Interviewer: How does a nanobody grip a surface where exposed valines lie among arginines, lysines and a glutamate? That is the problem on the strands of bacterial ribosomal protein uS17.

The target is: MTNKTVKTAKDKKPQPAATPRPQVVHKKFQGVVVSDKMKKTLVVRVERVKLHPKYHKRYVVSRNYKVHDESGLYHIGDRVSFVECRPLSKEKRWRVVKNNR

The starting nanobody is: QVQLQESGGGLVQAGGSLRLSCAASGSTSNILTMGWYRQAPGKEREFVATIFSDGIAYYADSVKGRFTISRDNAKNTVYLQMNSLKPEDTAVYYCAVDVDDDDDDYGGTIYWGQGTQVTVSS

Designer: It has to cover greasy patches while satisfying the charges beside them. All structures and binding effects here are computed, so they may be mistaken. Numbering runs sequentially along each chain, with no antibody scheme. Mutations are always in the binder, and each candidate is compared with the baseline, the best design so far.

Interviewer: Take F52Y+S53Y+Y106I. In CDR2, F52 rests on target V32, V34, R45 and E47, while S53 hydrogen-bonds to E47 and touches V60. Y106 in CDR3 grazes the target. Which way does predicted affinity move?

Designer: Sharply downward, with no reliable pose. Two tyrosines may crowd the area around target E47, but no single mutation can be blamed.

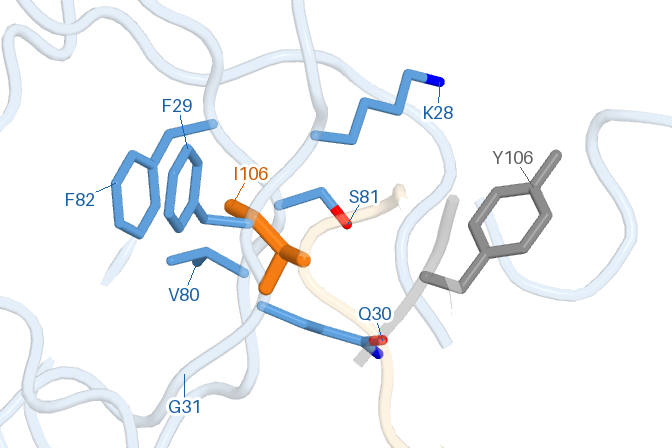
Y106I overlaid on the baseline pose near target K28, F29 and Q30, with the old side chain gray, the new one orange and target residues blue. Here and below, any dashes link polar atoms that lie close in one sampled model; the description keeps to bonds found in a majority of the models.

Interviewer: With S53K+D103G+T109Q, serine again leaves target E47, and two CDR3 residues without steady contacts change. Is the modelled complex more or less stable?

Designer: Less stable. K53 keeps the backbone hydrogen bond to target E47 but loses the side-chain one. The pose shifts, and binder N30 leaves target V49. A short hydroxyl may suit this spot better than a long cation.

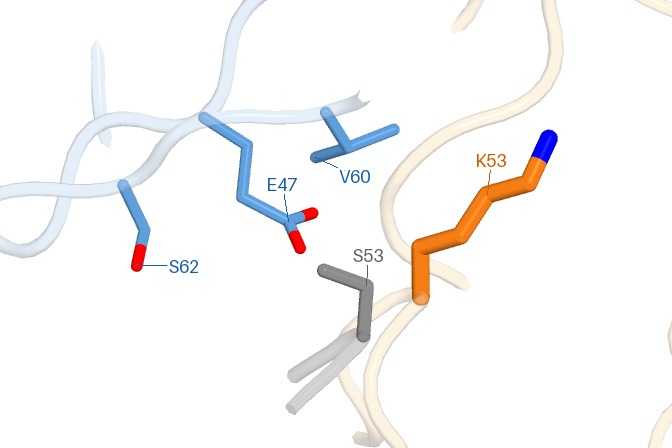
S53K beside target E47, V60 and S62.

Interviewer: In T33Y+F52Y+D102N, CDR1's T33 hydrogen-bonds to target E47, F52 covers the valine patch, and D102 has no steady partner. Does predicted association become less stable?

Designer: Yes, much less, and no dependable pose emerges. Tyrosine is probably too long to reproduce threonine's bonding, though F52Y could also be responsible.

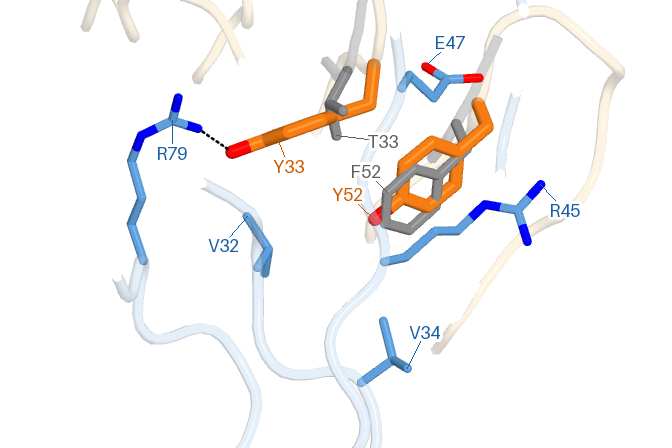
F52Y and T33Y near target V32, V34, R45 and E47.

Interviewer: I56N+Y58E changes CDR2, where I56 brushes target R45 and Y58 lies against target V34. Where does that push predicted binding?

Designer: Far downward, without a credible pose. Both residues become more polar, and a carboxylate is probably poor cover for valine.

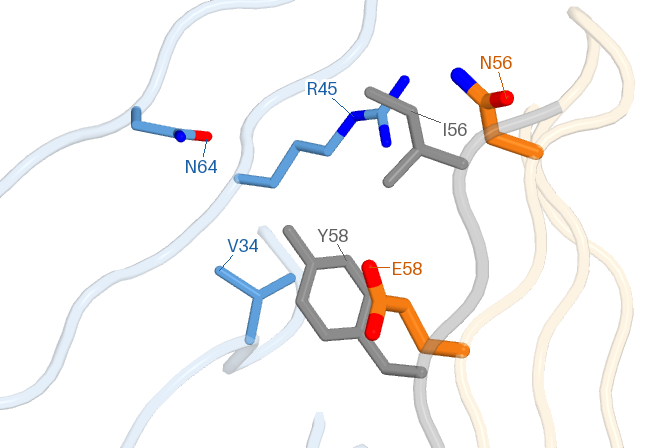
Y58E and I56N near target V34, R45 and N64.

Interviewer: Should I expect a boost from F52Y+D54E+D105S? Besides F52's packing, D54 forms a salt bridge with target R45, and CDR3's D105 skims target K28.

Designer: No, expect a steep decline. Y52 hydrogen-bonds to the backbone of target R45 but leaves both valines. E54 loses the salt bridge, so reach seems to matter as well as charge.

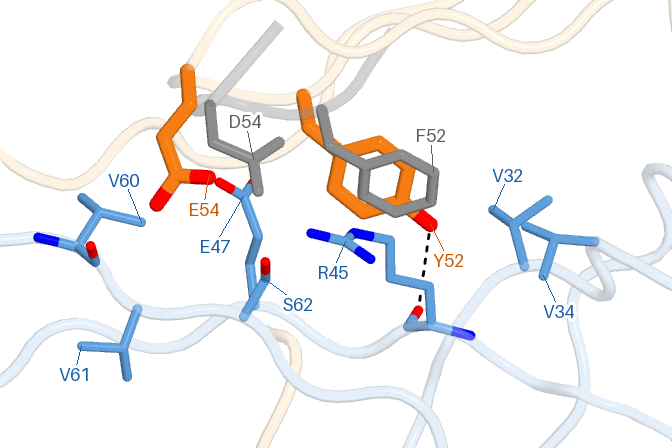
F52Y and D54E near target V32, V34, R45 and E47.

Interviewer: F52V+Y58N+G108V replaces both rings on target V34, plus a glycine just reaching target Q30 and R79. What happens to computed affinity?

Designer: It falls. V52 packs only against target R45, and N58 hardly reaches V34. V108 gains a backbone hydrogen bond to target Q30, but the pose shifts and binder T33 loses its backbone bond to E47. Smaller side chains probably leave the valines underpacked.

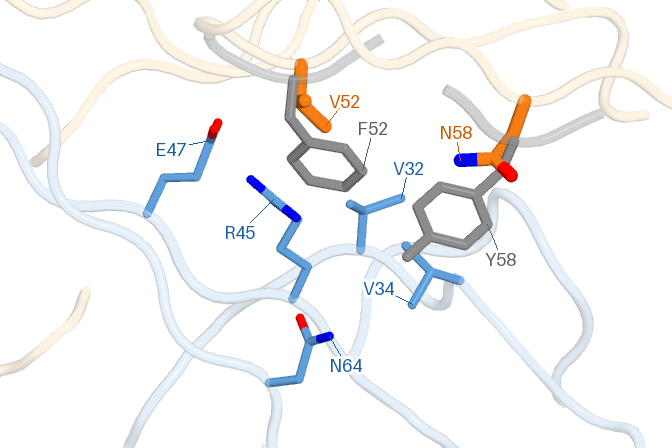
F52V and Y58N near target V32, V34 and R45.

Interviewer: Consider L32N+D104G+I110D. CDR1's L32 nestles against target E47, R48 and V60. In CDR3, D104 grazes target K27 and I110 leans on R79. Would the modelled complex be more or less stable?

Designer: Far less stable, with no trustworthy pose. Two hydrophobic contact residues turn polar together, and either could matter.

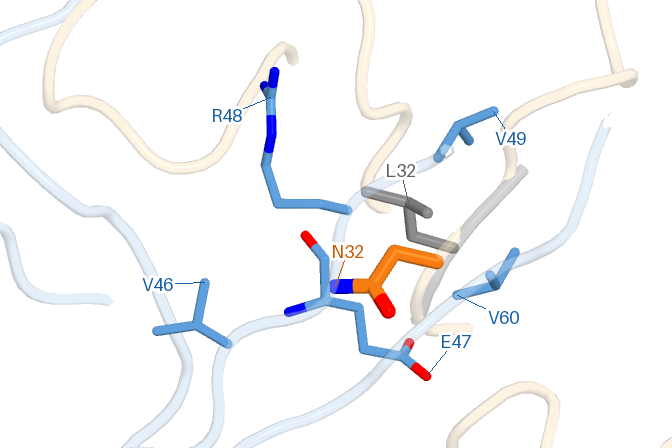
L32N overlaid on the baseline pose near target E47, R48 and V60.

Interviewer: T33I+S53A removes both hydroxyls that bond to target E47. Does that destabilize the predicted association?

Designer: Yes. I33 packs against target V32 instead, and A53 keeps its backbone bond to E47 and its contact with V60. New contacts elsewhere apparently cannot repay leaving that carboxylate with fewer partners.

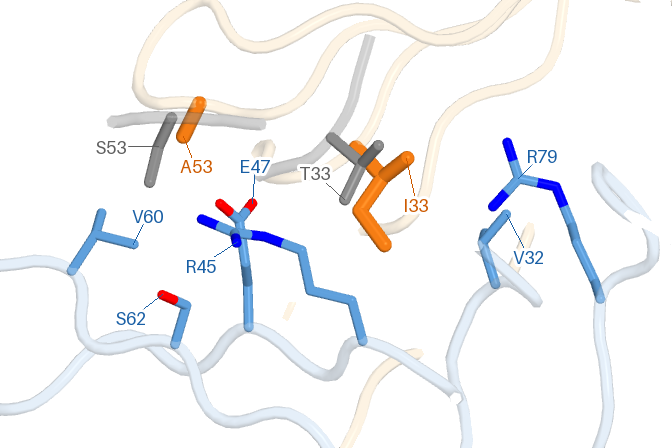
S53A and T33I around target V32, E47 and V60.

Interviewer: F52Y+D105I changes the ring on the valine patch and the aspartate skimming target K28. In which direction does it push modelled binding?

Designer: Downward, despite a new salt bridge between binder D104 and target K27. I105 makes only glancing contact, and Y52 again leaves target V32 and V34. The added hydroxyl may draw the ring off the valines.

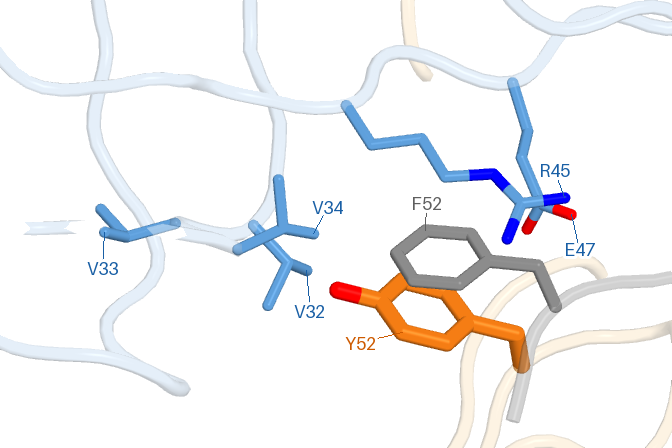
F52Y near target V32, V34, R45 and E47.

Interviewer: Should I expect T50N+D105W to help? CDR2's T50 only brushes target V32, as D105 does K28.

Designer: No, expect a large decline, with no convincing pose. Such faint starting contacts don't explain it.

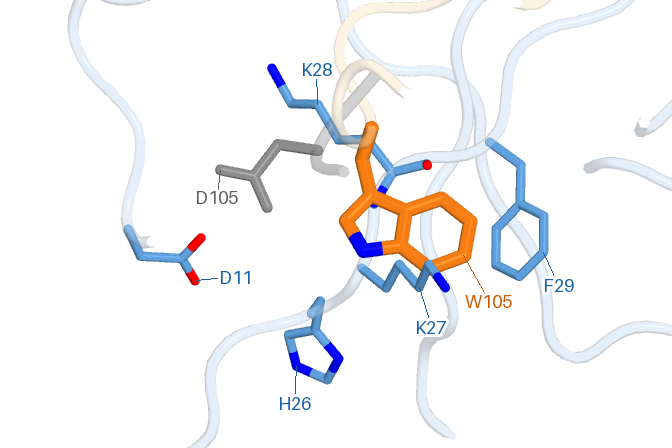
D105W overlaid on the baseline pose near target K27, K28 and F29.

Interviewer: F52I+T109Q keeps the residue over target V32 and V34 hydrophobic and changes a threonine with no steady contact. Which way does predicted affinity go?

Designer: Steeply down, and the pose becomes uncertain. A branched side chain probably cannot span the patch like a flat ring, though T109Q isn't cleared.

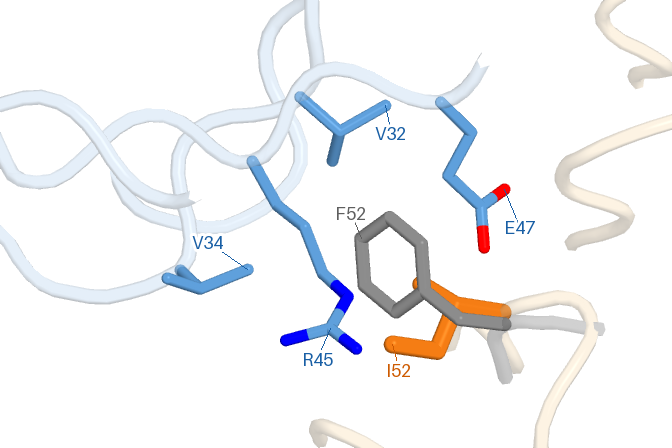
F52I near target V32, V34, R45 and E47.

Interviewer: L32N+D105Y changes the leucine against target E47, R48 and V60, and the aspartate near K28. Is the computed complex more or less stable?

Designer: Much less stable, with no reliable pose. L32N is shared with an earlier loss, which casts suspicion on removing its nonpolar packing.

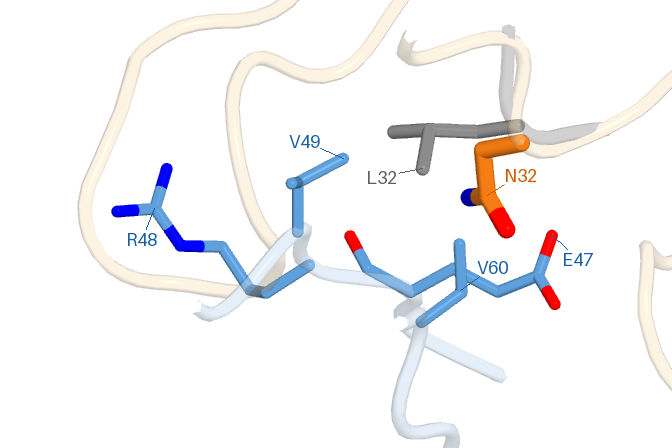
L32N overlaid on the baseline pose beside target E47, R48, V49 and V60.

Interviewer: D105Y+I110Q changes that aspartate near target K28 and the isoleucine on R79. Does predicted association become less stable?

Designer: No, more stable, and this becomes the baseline. Y105 lightly touches target K28 and Q30, Q110 still lies against R79, and binder G107 gains a backbone hydrogen bond to R79. CDR3 may settle better, though neither mutation earns the credit alone.

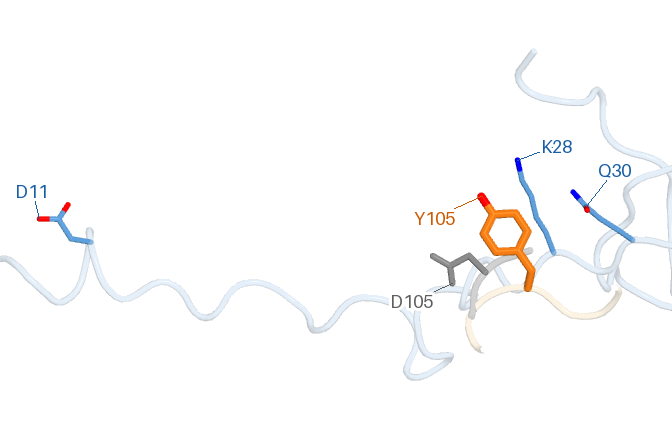
D105Y near target D11, K28 and Q30.

Interviewer: Now N30G+D98Y+Y105H. CDR1's N30 touches target V49, CDR3's D98 forms a salt bridge with target R79, and Y105 grazes K28 and Q30. Where is modelled binding pushed?

Designer: Essentially nowhere, so the baseline stays. Y98 packs against target Q30 and R79, and H105 against R48. However, G30 loses contact, the salt bridge goes, and binder Y106 loses its backbone bonds to target K28 and Q30. Gains and losses seem to cancel.

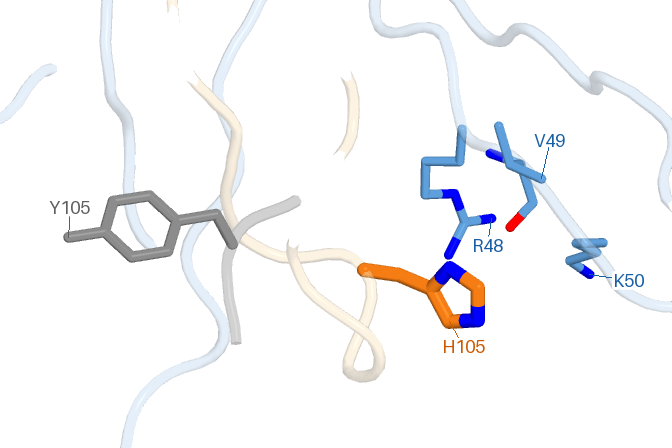
Y105H near target R48, V49 and K50, with the old binder overlaid on the new pose.

Interviewer: Should I expect a boost from L32N+T50D? L32 sits against target E47, R48 and V60, and T50 started out just reaching V32.

Designer: No, expect a severe drop, without a dependable pose. Every candidate with L32N fares this way, suggesting leucine matters, although a charge beside target V32 could also hurt.

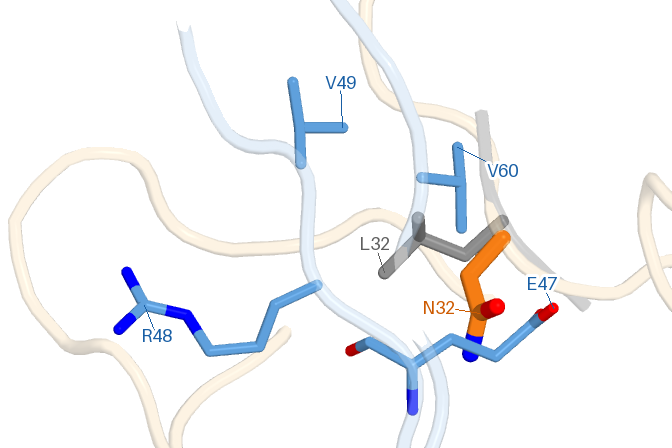
L32N overlaid on the baseline pose among target E47, R48 and V60.

Interviewer: In S53T+D98I+T109E, S53 bonds to target E47, D98 pairs with target R79, and T109 grazes R79. Which way does predicted affinity move?

Designer: Upward, making this the baseline. T53 keeps both hydrogen bonds and adds packing against target E47, plausibly through its methyl group. I98 rests on R79 without a salt bridge, E109 only grazes it, and binder L32 also reaches target V49. The individual contributions remain unresolved.

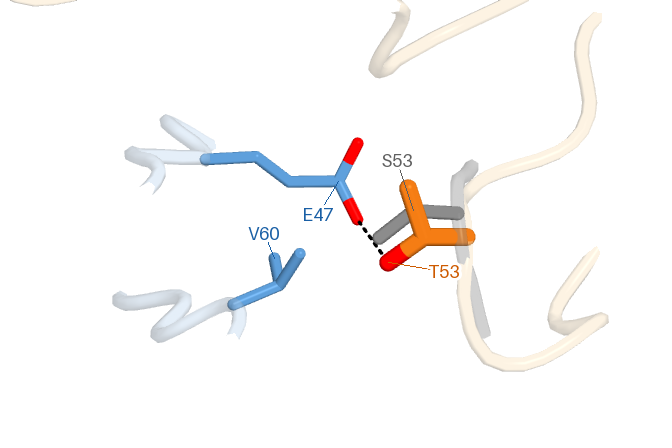
S53T beside target E47 and V60.

Interviewer: Which design comes out best overall?

Designer: That one, carrying S53T+D98I+D105Y+T109E+I110Q. It is predicted to bind far better than the start, with a confidently modelled interface.

Its sequence is: QVQLQESGGGLVQAGGSLRLSCAASGSTSNILTMGWYRQAPGKEREFVATIFTDGIAYYADSVKGRFTISRDNAKNTVYLQMNSLKPEDTAVYYCAVIVDDDDDYYGGEQYWGQGTQVTVSS

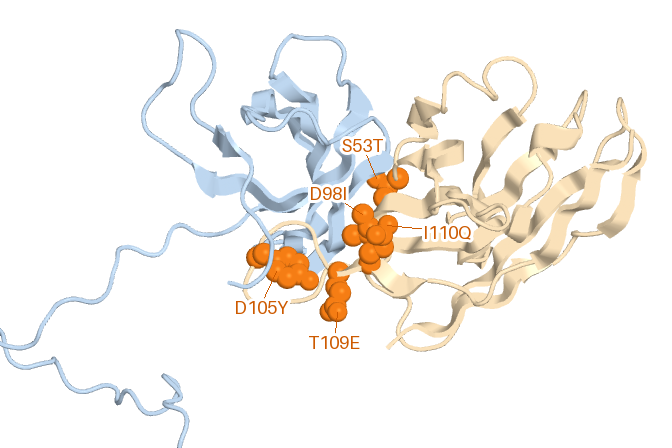
The final complex, with the target pale blue, the binder pale orange and side chains that differ from the start as orange spheres.

Interviewer: What does this target want from a binder?

Designer: The predictions favor small hydroxyl residues at binder positions 33 and 53 for target E47, leucine at 32 against target V49 and V60, and F52 and Y58 over target V34. Short, acidic D54 suits target R45.

In CDR3, D100 pairs with target R48, Y105 and Y106 cover target K27 through Q30, and the backbones of G107 and G108 bond to target R79. That arginine accepts packing from I98 and Q110, so its salt bridge appears dispensable. Framework Y37 and F47 hold the edge around target G77.

Since the mutations come in groups, the warnings are inferences: avoid asparagine at binder position 32, tyrosine or branched aliphatics at 52, small or charged polar replacements at 58, and bulky or hydroxyl-free side chains at 33 and 53.